# Antibody substitutions against a MarR-family regulator

The target is a MarR-family transcriptional regulator from Myxococcota.

Target sequence: MSAHHLTFFFDLNRAHATAIRRFDSALGSVHGIGLNDLHLLQVLDQAPGHRLRRTDLAQQLGLTASGVTWMLRPLTKRRLITSQASEDDGRVTFAVLTEPGRQLVADAVPTARRIAAELLDPQVSKEELTRAAAVIARLARD

Starting antibody Fv, numbered sequentially along each chain: VH: EVQLQQSGAELVRPGALVKLSCKASGFKFKSYYIHWVKQRPEQGLELIGWINPKNDLTIYDPKFQDKASITADTSSNTAYLQLSSLTSEDTAVYYCARQYGYYLDYWGQGTTLTVSS VL: DIKMTQSPSSMSASLGESVTITCKASRDVSFRLSWYQQKPWKSPKTLIYYDMLLYDGVPSRFSGSGSGQDYSLTISSLESDDTATYYCLQSNYYSATFGSGTKLELK

Predicted structure:
Amino acid sequence: MSAHHLTFFFDLNRAHATAIRRFDSALGSVHGIGLNDLHLLQVLDQAPGHRLRRTDLAQQLGLTASGVTWMLRPLTKRRLITSQASEDDGRVTFAVLTEPGRQLVADAVPTARRIAAELLDPQVSKEELTRAAAVIARLARD
Amino acid sequence: EVQLQQSGAELVRPGALVKLSCKASGFKFKSYYIHWVKQRPEQGLELIGWINPKNDLTIYDPKFQDKASITADTSSNTAYLQLSSLTSEDTAVYYCARQYGYYLDYWGQGTTLTVSS
Amino acid sequence: DIKMTQSPSSMSASLGESVTITCKASRDVSFRLSWYQQKPWKSPKTLIYYDMLLYDGVPSRFSGSGSGQDYSLTISSLESDDTATYYCLQSNYYSATFGSGTKLELK
């Protein structure tokens, strides 16, 4: 019982590492970002007002607060993201997607979609993929 | 069994403030987001916002950002929706719902709020 | 923000017929699309999650299809109990938007 659970996570880890390498190569050469950077930017792009508290952003990405802060630094230097203090609580800082950041998401998503399509076996049915996605979502819960 | 039990109907005057409750049972309250949804008479469902009870992360639809305040009390497994500066446009049924993954799997029974002069 | 365009706003159909309700998202919402049924004076009930998966206890005559930005709910072999308003929802941990609803009446 526990042996195949561990094997599953080893296989997931290998699949993730393989996919990240492919995404980062394509996104890096064209857009100067990795998949994790694109994920962060897209979360902000889809959030109300294109902004989230840094702590909320960390939770959405499954990262520590320090991990998000580290990711935000180069994106901020490139002016893809800016910081904004909350009007209601000055201790709260938002990460805000800039207009250049929104444009980068719009440009990079088609590149990432192409890579995703190349990585998925065309013999995997929509139902198989959807059920796998449901399992992954349950694993991503706290 | 999973349940979301909402507080009873409210009749209030314009300009007042009201706090609606949604008591959770049958699941680990801190592990799930709780949504609040508004439905005016004969109208569609509108998202107000949601809260993660684990860390009090709240997200609001911009339309409700100055109207609504969502909180949670993990000691009583209860989520709250506070509405301020009430007008007749706030007359509606208010639902709470649990988010599971990327969908809402359980709904409260709804609380009717009537704002009348 | 992600916009959800649901159509039609209302429809009538006869028992035993099949109807299709559509939702269009302003962006890709793959694996984030769900469908709800709301009968008069009742809270909504979950029908479909993750684009196409049936929620527990939902009859197989309900089906979801689509991907990316375009989604459909099909109800085959309509029964009188299907008189309701139907809503799509895109939802993740940082964004959520309902469609405007489709009111279905049986003739």
């Amino acid at each position: 019982m526990s042996a195949h659970h561990l094997t599953f996570f080893f296989d997931l880890n290998r699949a993730h590492a393989t996919a990240i390498r492919r995404f980062d190569s394509a996104l890096g050469s064209v857009h100067g970002i990795g998949l994790n950077d694109l994920h962060l930017l897209q979360v902000l792009d889809q959030a109300p007002g294109h902004r989230l508290r840094r702590t909320d952003l960390a939770q959405q990405l499954g990262l520590t607060a320090s991990g998000v802060t580290w990711m935000l630094r180069p994106l901020t230097k490139r002016r893809l993201i800016t910081s904004q203090a909350s009007e209601d609580d000055g201790r709260v800082t938002f990460a805000v997607l800039t207009e250049p950041g929104r444009q980068l998401v719009a440009d990079a998503v088609p590149t990432a979609r192409r890579i995703a399509a190349e990585l998925l076996d065309p013999q995997v049915s929509k139902e198989e993929l959807t059920r796998a996605a449901a399992v992954i979502a349950r694993l991503a819960r706290d | 069994e999973v349940q979301l039990q909402q507080s009873g109907a409210e009749l209030v005057r314009p300009g007042a403030l009201v706090k609606l409750s949604c008591k959770a049972s049958g699941f680990k309250f801190k592990s799930y987001y709780i949504h609040w949804v508004k439905q005016r008479p004969e109208q569609g469902l509108e998202l107000i916002g949601w809260i993660n009870p684990k860390n009090d992360l709240t997200i609001y639809d911009p339309k409700f950002q100055d109207k609504a305040s969502i909180t949670a009390d993990t000691s009583s497994n209860t989520a709250y929706l506070q509405l301020s500066s009430l007008t007749s446009e706030d007359t509606a049924v208010y639902y709470c719902a649990r988010q599971y993954g990327y969908y809402l799997d359980y709904w409260g029974q709804g609380t009717t709020l009537t704002v009348s002069s | 923000d992600i916009k959800m365009t649901q159509s039609p706003s209302s429809m009538s159909a006869s028992l035993g017929e099949s109807v299709t309700i559509t939702c269009k998202a302003s962006r890709d919402v793959s694996f984030r699309l769900s469908w709800y049924q709301q009968k008069p004076w009742k809270s909504p009930k979950t029908l479909i999650y993750y684009d196409m998966l049936l929620y527990d206890g939902v009859p197989s005559r309900f089906s979801g299809s689509g991907s990316g930005q375009d989604y459909s709910l099909t109800i085959s072999s309509l029964e009188s109990d299907d008189t309701a308003t139907y809503y799509c929802l895109q939802s993740n941990y940082y964004s959520a938007t309902f469609g405007s609803g489709t009111k279905l009446e049986l003739k």

All structures and binding effects here are computed predictions, and none has been measured.

## The light-chain loops and their neighbors

What happens to binding with light M52I + Y94F?

It is predicted to improve. In CDR-L2, light I52 keeps methionine's packing against target K126, E127 and T130. In CDR-L3, light F94 still rests on target V43, Q46 and Q60, but loses tyrosine's hydrogen bond to Q46 and its contact with L52. The hydroxyl therefore seems dispensable, although the contacts do not explain the gain. This variant becomes the baseline.

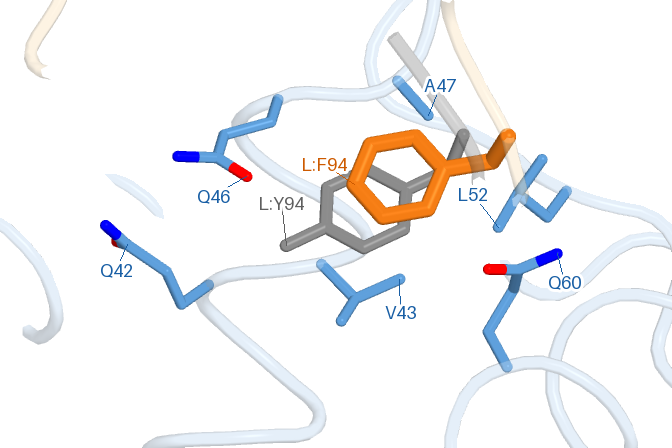
Light Y94F near target V43, Q46, L52 and Q60, with the old side chain gray, the new one orange and target residues blue. Each close-up shows one of several predicted models, with close polar atoms joined by dashes; the text follows the consensus of the predictions, so the two can differ.

How does heavy G101A with light F31M + I52S alter the interaction?

The modelled interaction is diminished. Light M31 in CDR-L1 holds target L129 and T130 but loses A133, while the short light S52 only grazes T130. Heavy A101 in CDR-H3 brushes target A137, which heavy Y102 leaves. New heavy-chain hydrogen bonds to target R53, D56 and Q60 apparently cannot offset the lost packing. The baseline stays.

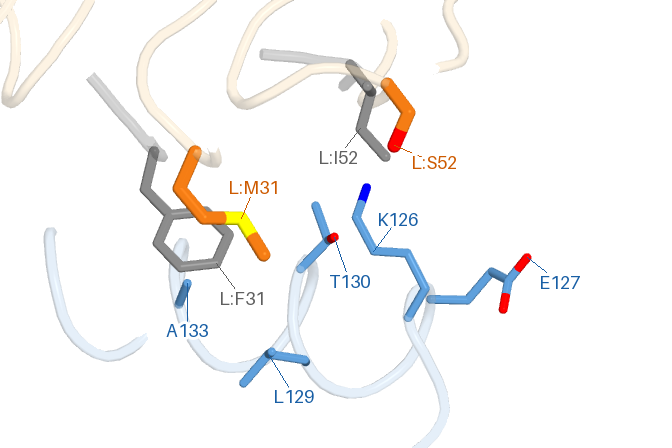
Light F31M + I52S beside target K126, E127, L129, T130 and A133.

Which better describes heavy Y33V with light Y49R + Y50W: a stronger binder than the baseline, or a weaker one?

A much weaker one, by prediction, with no reliable bound structure. In the baseline, heavy Y33 hydrogen-bonds to target Q59, light Y50 covers target A133, A134 and A137, and framework light Y49 skims target R138. Tryptophan may crowd the helix and arginine may repel R138, but their effects cannot be separated.

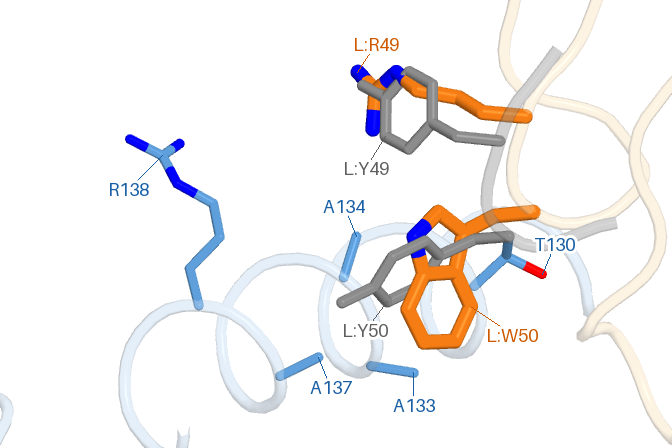
Light Y49R + Y50W near target A133, A134, A137 and R138.

In what direction, if any, does heavy Y33K with light Y50N move binding?

Predicted binding stays about where it is, and so does the baseline. Heavy K33 in CDR-H1 makes no lasting contact in place of the bond to target Q59. Light N50 keeps only A134 of the three target alanines. Neither tyrosine appears essential, which suggests that the previous variant suffers from what it adds.

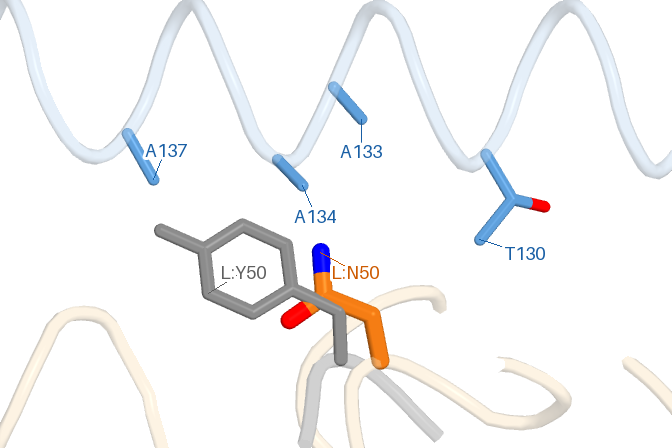
Light Y50N facing target T130, A133, A134 and A137.

Is heavy G101A with light F31K worth synthesizing for tighter binding?

No, it is predicted to bind far worse, and its placement on the target is uncertain. Heavy G101 has no steady contact to lose, whereas light F31 lies on target L129, T130 and A133. Heavy A101 has already appeared in a milder loss, so suspicion falls on putting a charged lysine against this largely nonpolar patch.

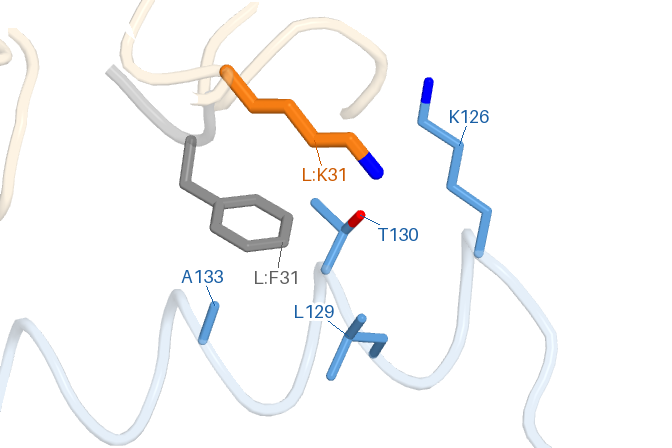
Light F31K, laid onto the earlier design's pose, near target K126, L129, T130 and A133.

What happens to binding with light F31M + I52S alone?

Computed binding gets much weaker. Again light M31 loses target A133, and light S52 gives up target K126 and E127, scarcely reaching T130. The same pair does less harm alongside heavy G101A, so that alanine seems to help in this setting. The baseline is unchanged.

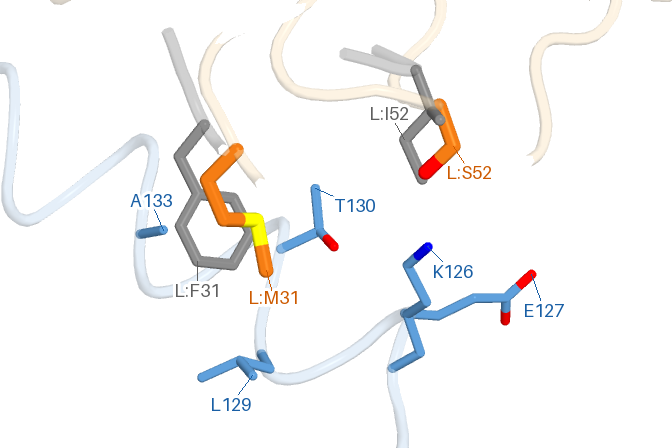
Light F31M + I52S with target K126, E127, L129, T130 and A133.

## Around CDR-H2 and CDR-L3

How does heavy K30Y + L57S alter the interaction?

It leaves the predicted interaction essentially unaltered. Heavy position 30 has no steady target contact with either side chain. In CDR-H2, heavy S57 replaces leucine's faint contact with target D56 and Q59 with a hydrogen bond to D56, and heavy N52 gains one to Q59. Such bonds may merely replace bonds to water. Neither substitution is kept.

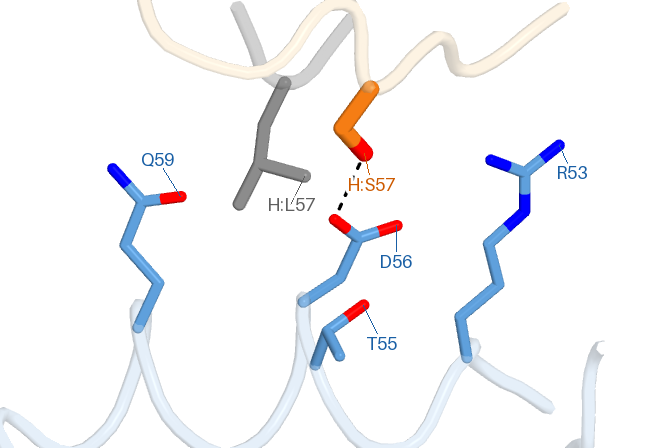
Heavy L57S near target R53, T55, D56 and Q59.

Is heavy I59K with light Y93N + F94M a stronger binder than the baseline, or a weaker one?

Neither; it is expected to bind about equally. Heavy K59 just reaches target D56, where isoleucine has no steady contact. Light N93 loses most of tyrosine's packing on target Q60. Light M94 keeps Q60 and trades target V43 and Q46 for A47 and L52, suggesting that this site accepts different hydrophobic shapes. The baseline stands.

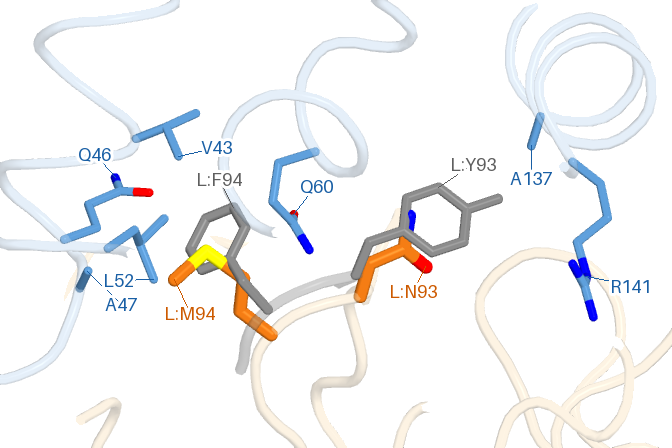
Light Y93N + F94M with target V43, Q46, A47, L52 and Q60.

In what direction, if any, does heavy N55T with light I52S move binding?

Downward, in the prediction. Heavy T55 exchanges a glancing contact with target Q59 for a backbone hydrogen bond to target R53. Light S52 once more abandons isoleucine's packing on target K126, E127 and T130. Every variant carrying this serine fares worse, making it the likelier cause. Neither substitution is adopted.

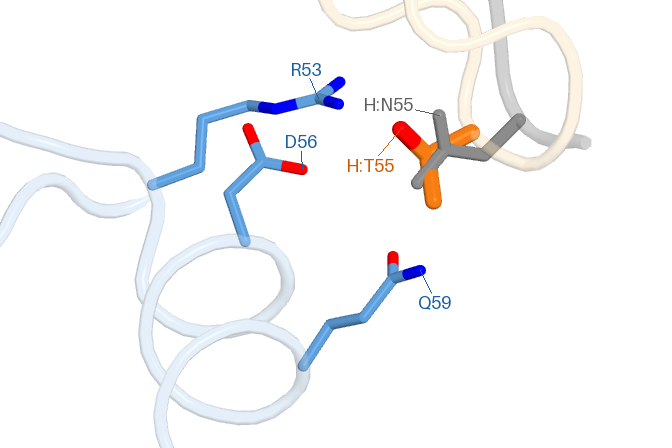
Heavy N55T near target R53, D56 and Q59, with the old binder laid onto the new pose.

## Along the target's C-terminal helix

Is heavy S31T + Y102G with light L53K worth synthesizing for tighter binding?

No, predicted binding is far worse, and no dependable complex emerges. In the baseline, heavy S31 makes a backbone hydrogen bond with target R141, heavy Y102 covers target A137, and light L53 lies against target T130 and R131. Glycine removes a ring and may loosen CDR-H3, while lysine brings positive charge near R131. Either could contribute.

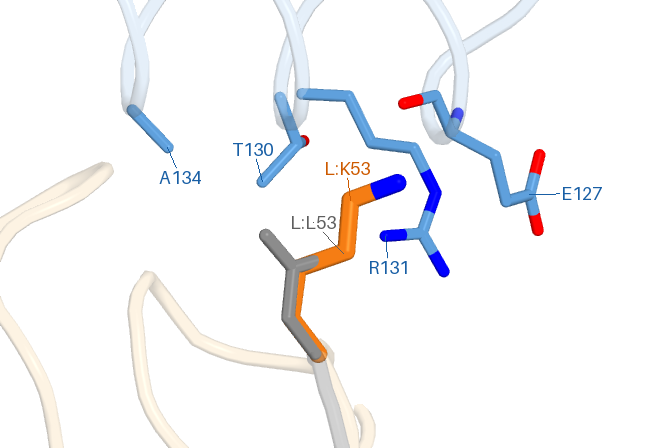
Light L53K, laid onto the earlier design's pose, near target E127, T130, R131 and A134.

What happens to binding with light Y50M + L53H?

It is predicted to weaken sharply, again without a trustworthy binding mode. The substitutions replace the tyrosine over target A133, A134 and A137 and the leucine against target T130 and R131. Both variants that give light position 53 a more polar residue do badly, hinting that leucine matters, though methionine may share the blame. The baseline holds.

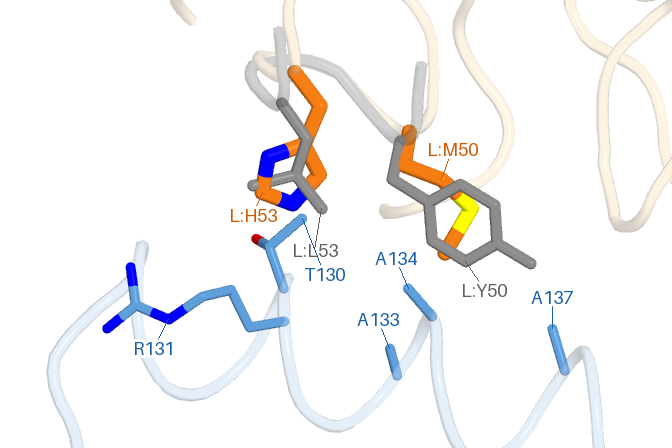
Light Y50M + L53H beside target T130, R131, A133, A134 and A137.

How does heavy N55T + G101A with light Y50T alter the interaction?

The predicted interaction is greatly enhanced. Heavy T55, in place of an asparagine that only brushes target Q59, hydrogen-bonds to target D56 and makes a backbone bond with R53. Heavy A101 now packs against target A137. Light T50 releases that residue and A133, settling on target T130 and A134. Heavy Y33 and N52 gain bonds to target Q60 and Q59, respectively, while light D28 loses its salt bridge to target R113 and light I52 leaves target K126.

The smaller threonine may let the helix sit closer to the new alanine, but no single substitution can claim the gain. All three enter the baseline.

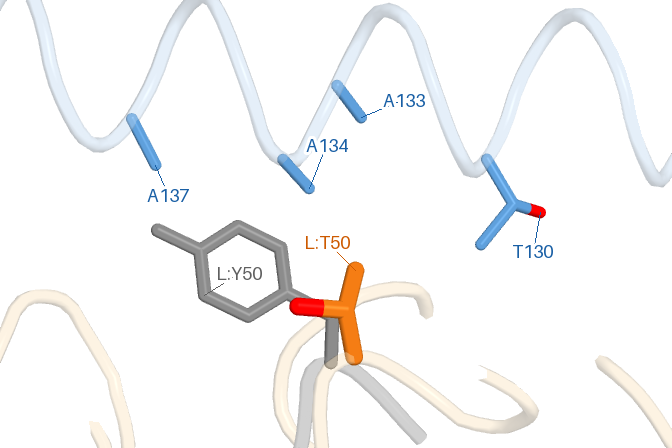
Light Y50T facing target T130, A133, A134 and A137.

Which better describes heavy Y32R with light F31P: stronger than the baseline, or weaker?

Far weaker in the model, which cannot place the antibody with confidence. Heavy Y32 both packs against and hydrogen-bonds to target R141, so arginine would bring like charges together. Proline removes light F31's ring from target L129, T130 and A133 and may distort CDR-L1. Either is a plausible cause, and neither is retained.

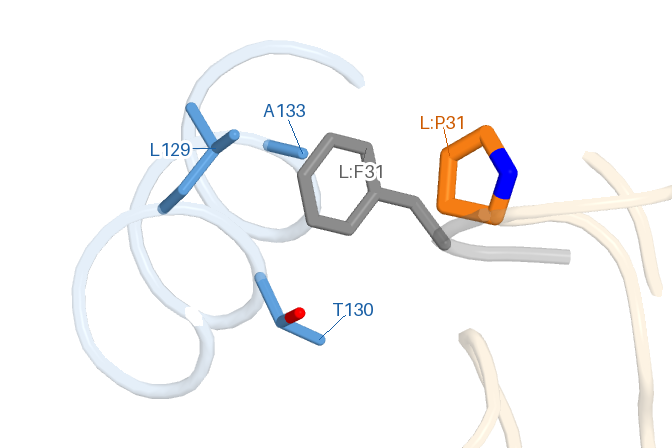
Light F31P near target L129, T130 and A133.

In what direction, if any, does heavy Y100N + A101P move binding?

Computed binding stays roughly level. Heavy N100 only skims target R138 and R141, losing tyrosine's packing on both and its hydrogen bond to R138. Heavy P101 keeps the contact with target A137, and heavy S31 gains a bond to the backbone of target D142. That bond or a stiffer loop may compensate. The baseline remains.

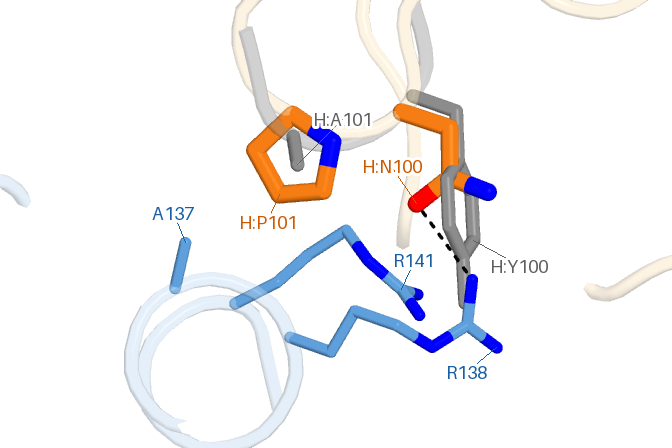
Heavy Y100N + A101P beside target A137, R138 and R141.

## What the target wants

The best design carries heavy N55T + G101A and light Y50T + M52I + Y94F. It has a confidently modelled interface and is predicted to bind far better than the start.

Final sequence: VH: EVQLQQSGAELVRPGALVKLSCKASGFKFKSYYIHWVKQRPEQGLELIGWINPKTDLTIYDPKFQDKASITADTSSNTAYLQLSSLTSEDTAVYYCARQYAYYLDYWGQGTTLTVSS VL: DIKMTQSPSSMSASLGESVTITCKASRDVSFRLSWYQQKPWKSPKTLIYTDILLYDGVPSRFSGSGSGQDYSLTISSLESDDTATYYCLQSNYFSATFGSGTKLELK

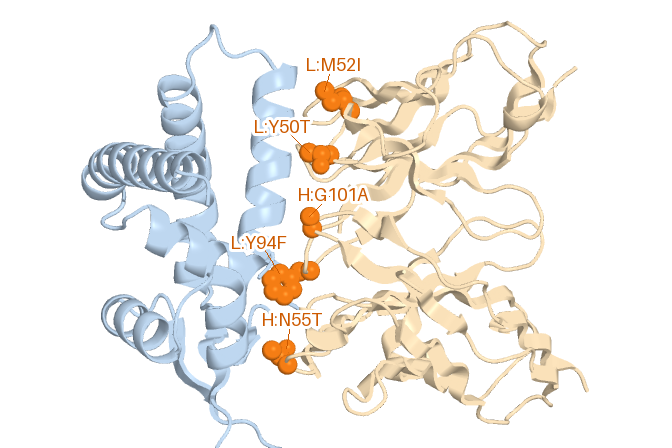
The final complex, with the target pale blue, the binder pale orange and side chains that differ from the start as orange spheres.

Along the target's C-terminal helix, the predictions favor close packing: phenylalanine at light 31, isoleucine at light 52, leucine at light 53, a compact threonine at light 50 and a small nonpolar residue at heavy 101. They also support keeping heavy Y32 against target R141 and heavy Y102 against A137, while heavy Y100 appears more replaceable.

On the other part of the site, they favor a hydrophobic residue at light 94 near target V43, L52 and Q60. Heavy T55, N52 and Y33 supply hydrogen bonds to target R53, D56, Q59 and Q60, although extra bonds do not guarantee a gain.

The predictions argue against serine at light 52, tryptophan or methionine at light 50, loss of the ring at light 31, and positive charges beside target R131, R138 or R141. Since these substitutions appear only in combinations, each warning remains an inference.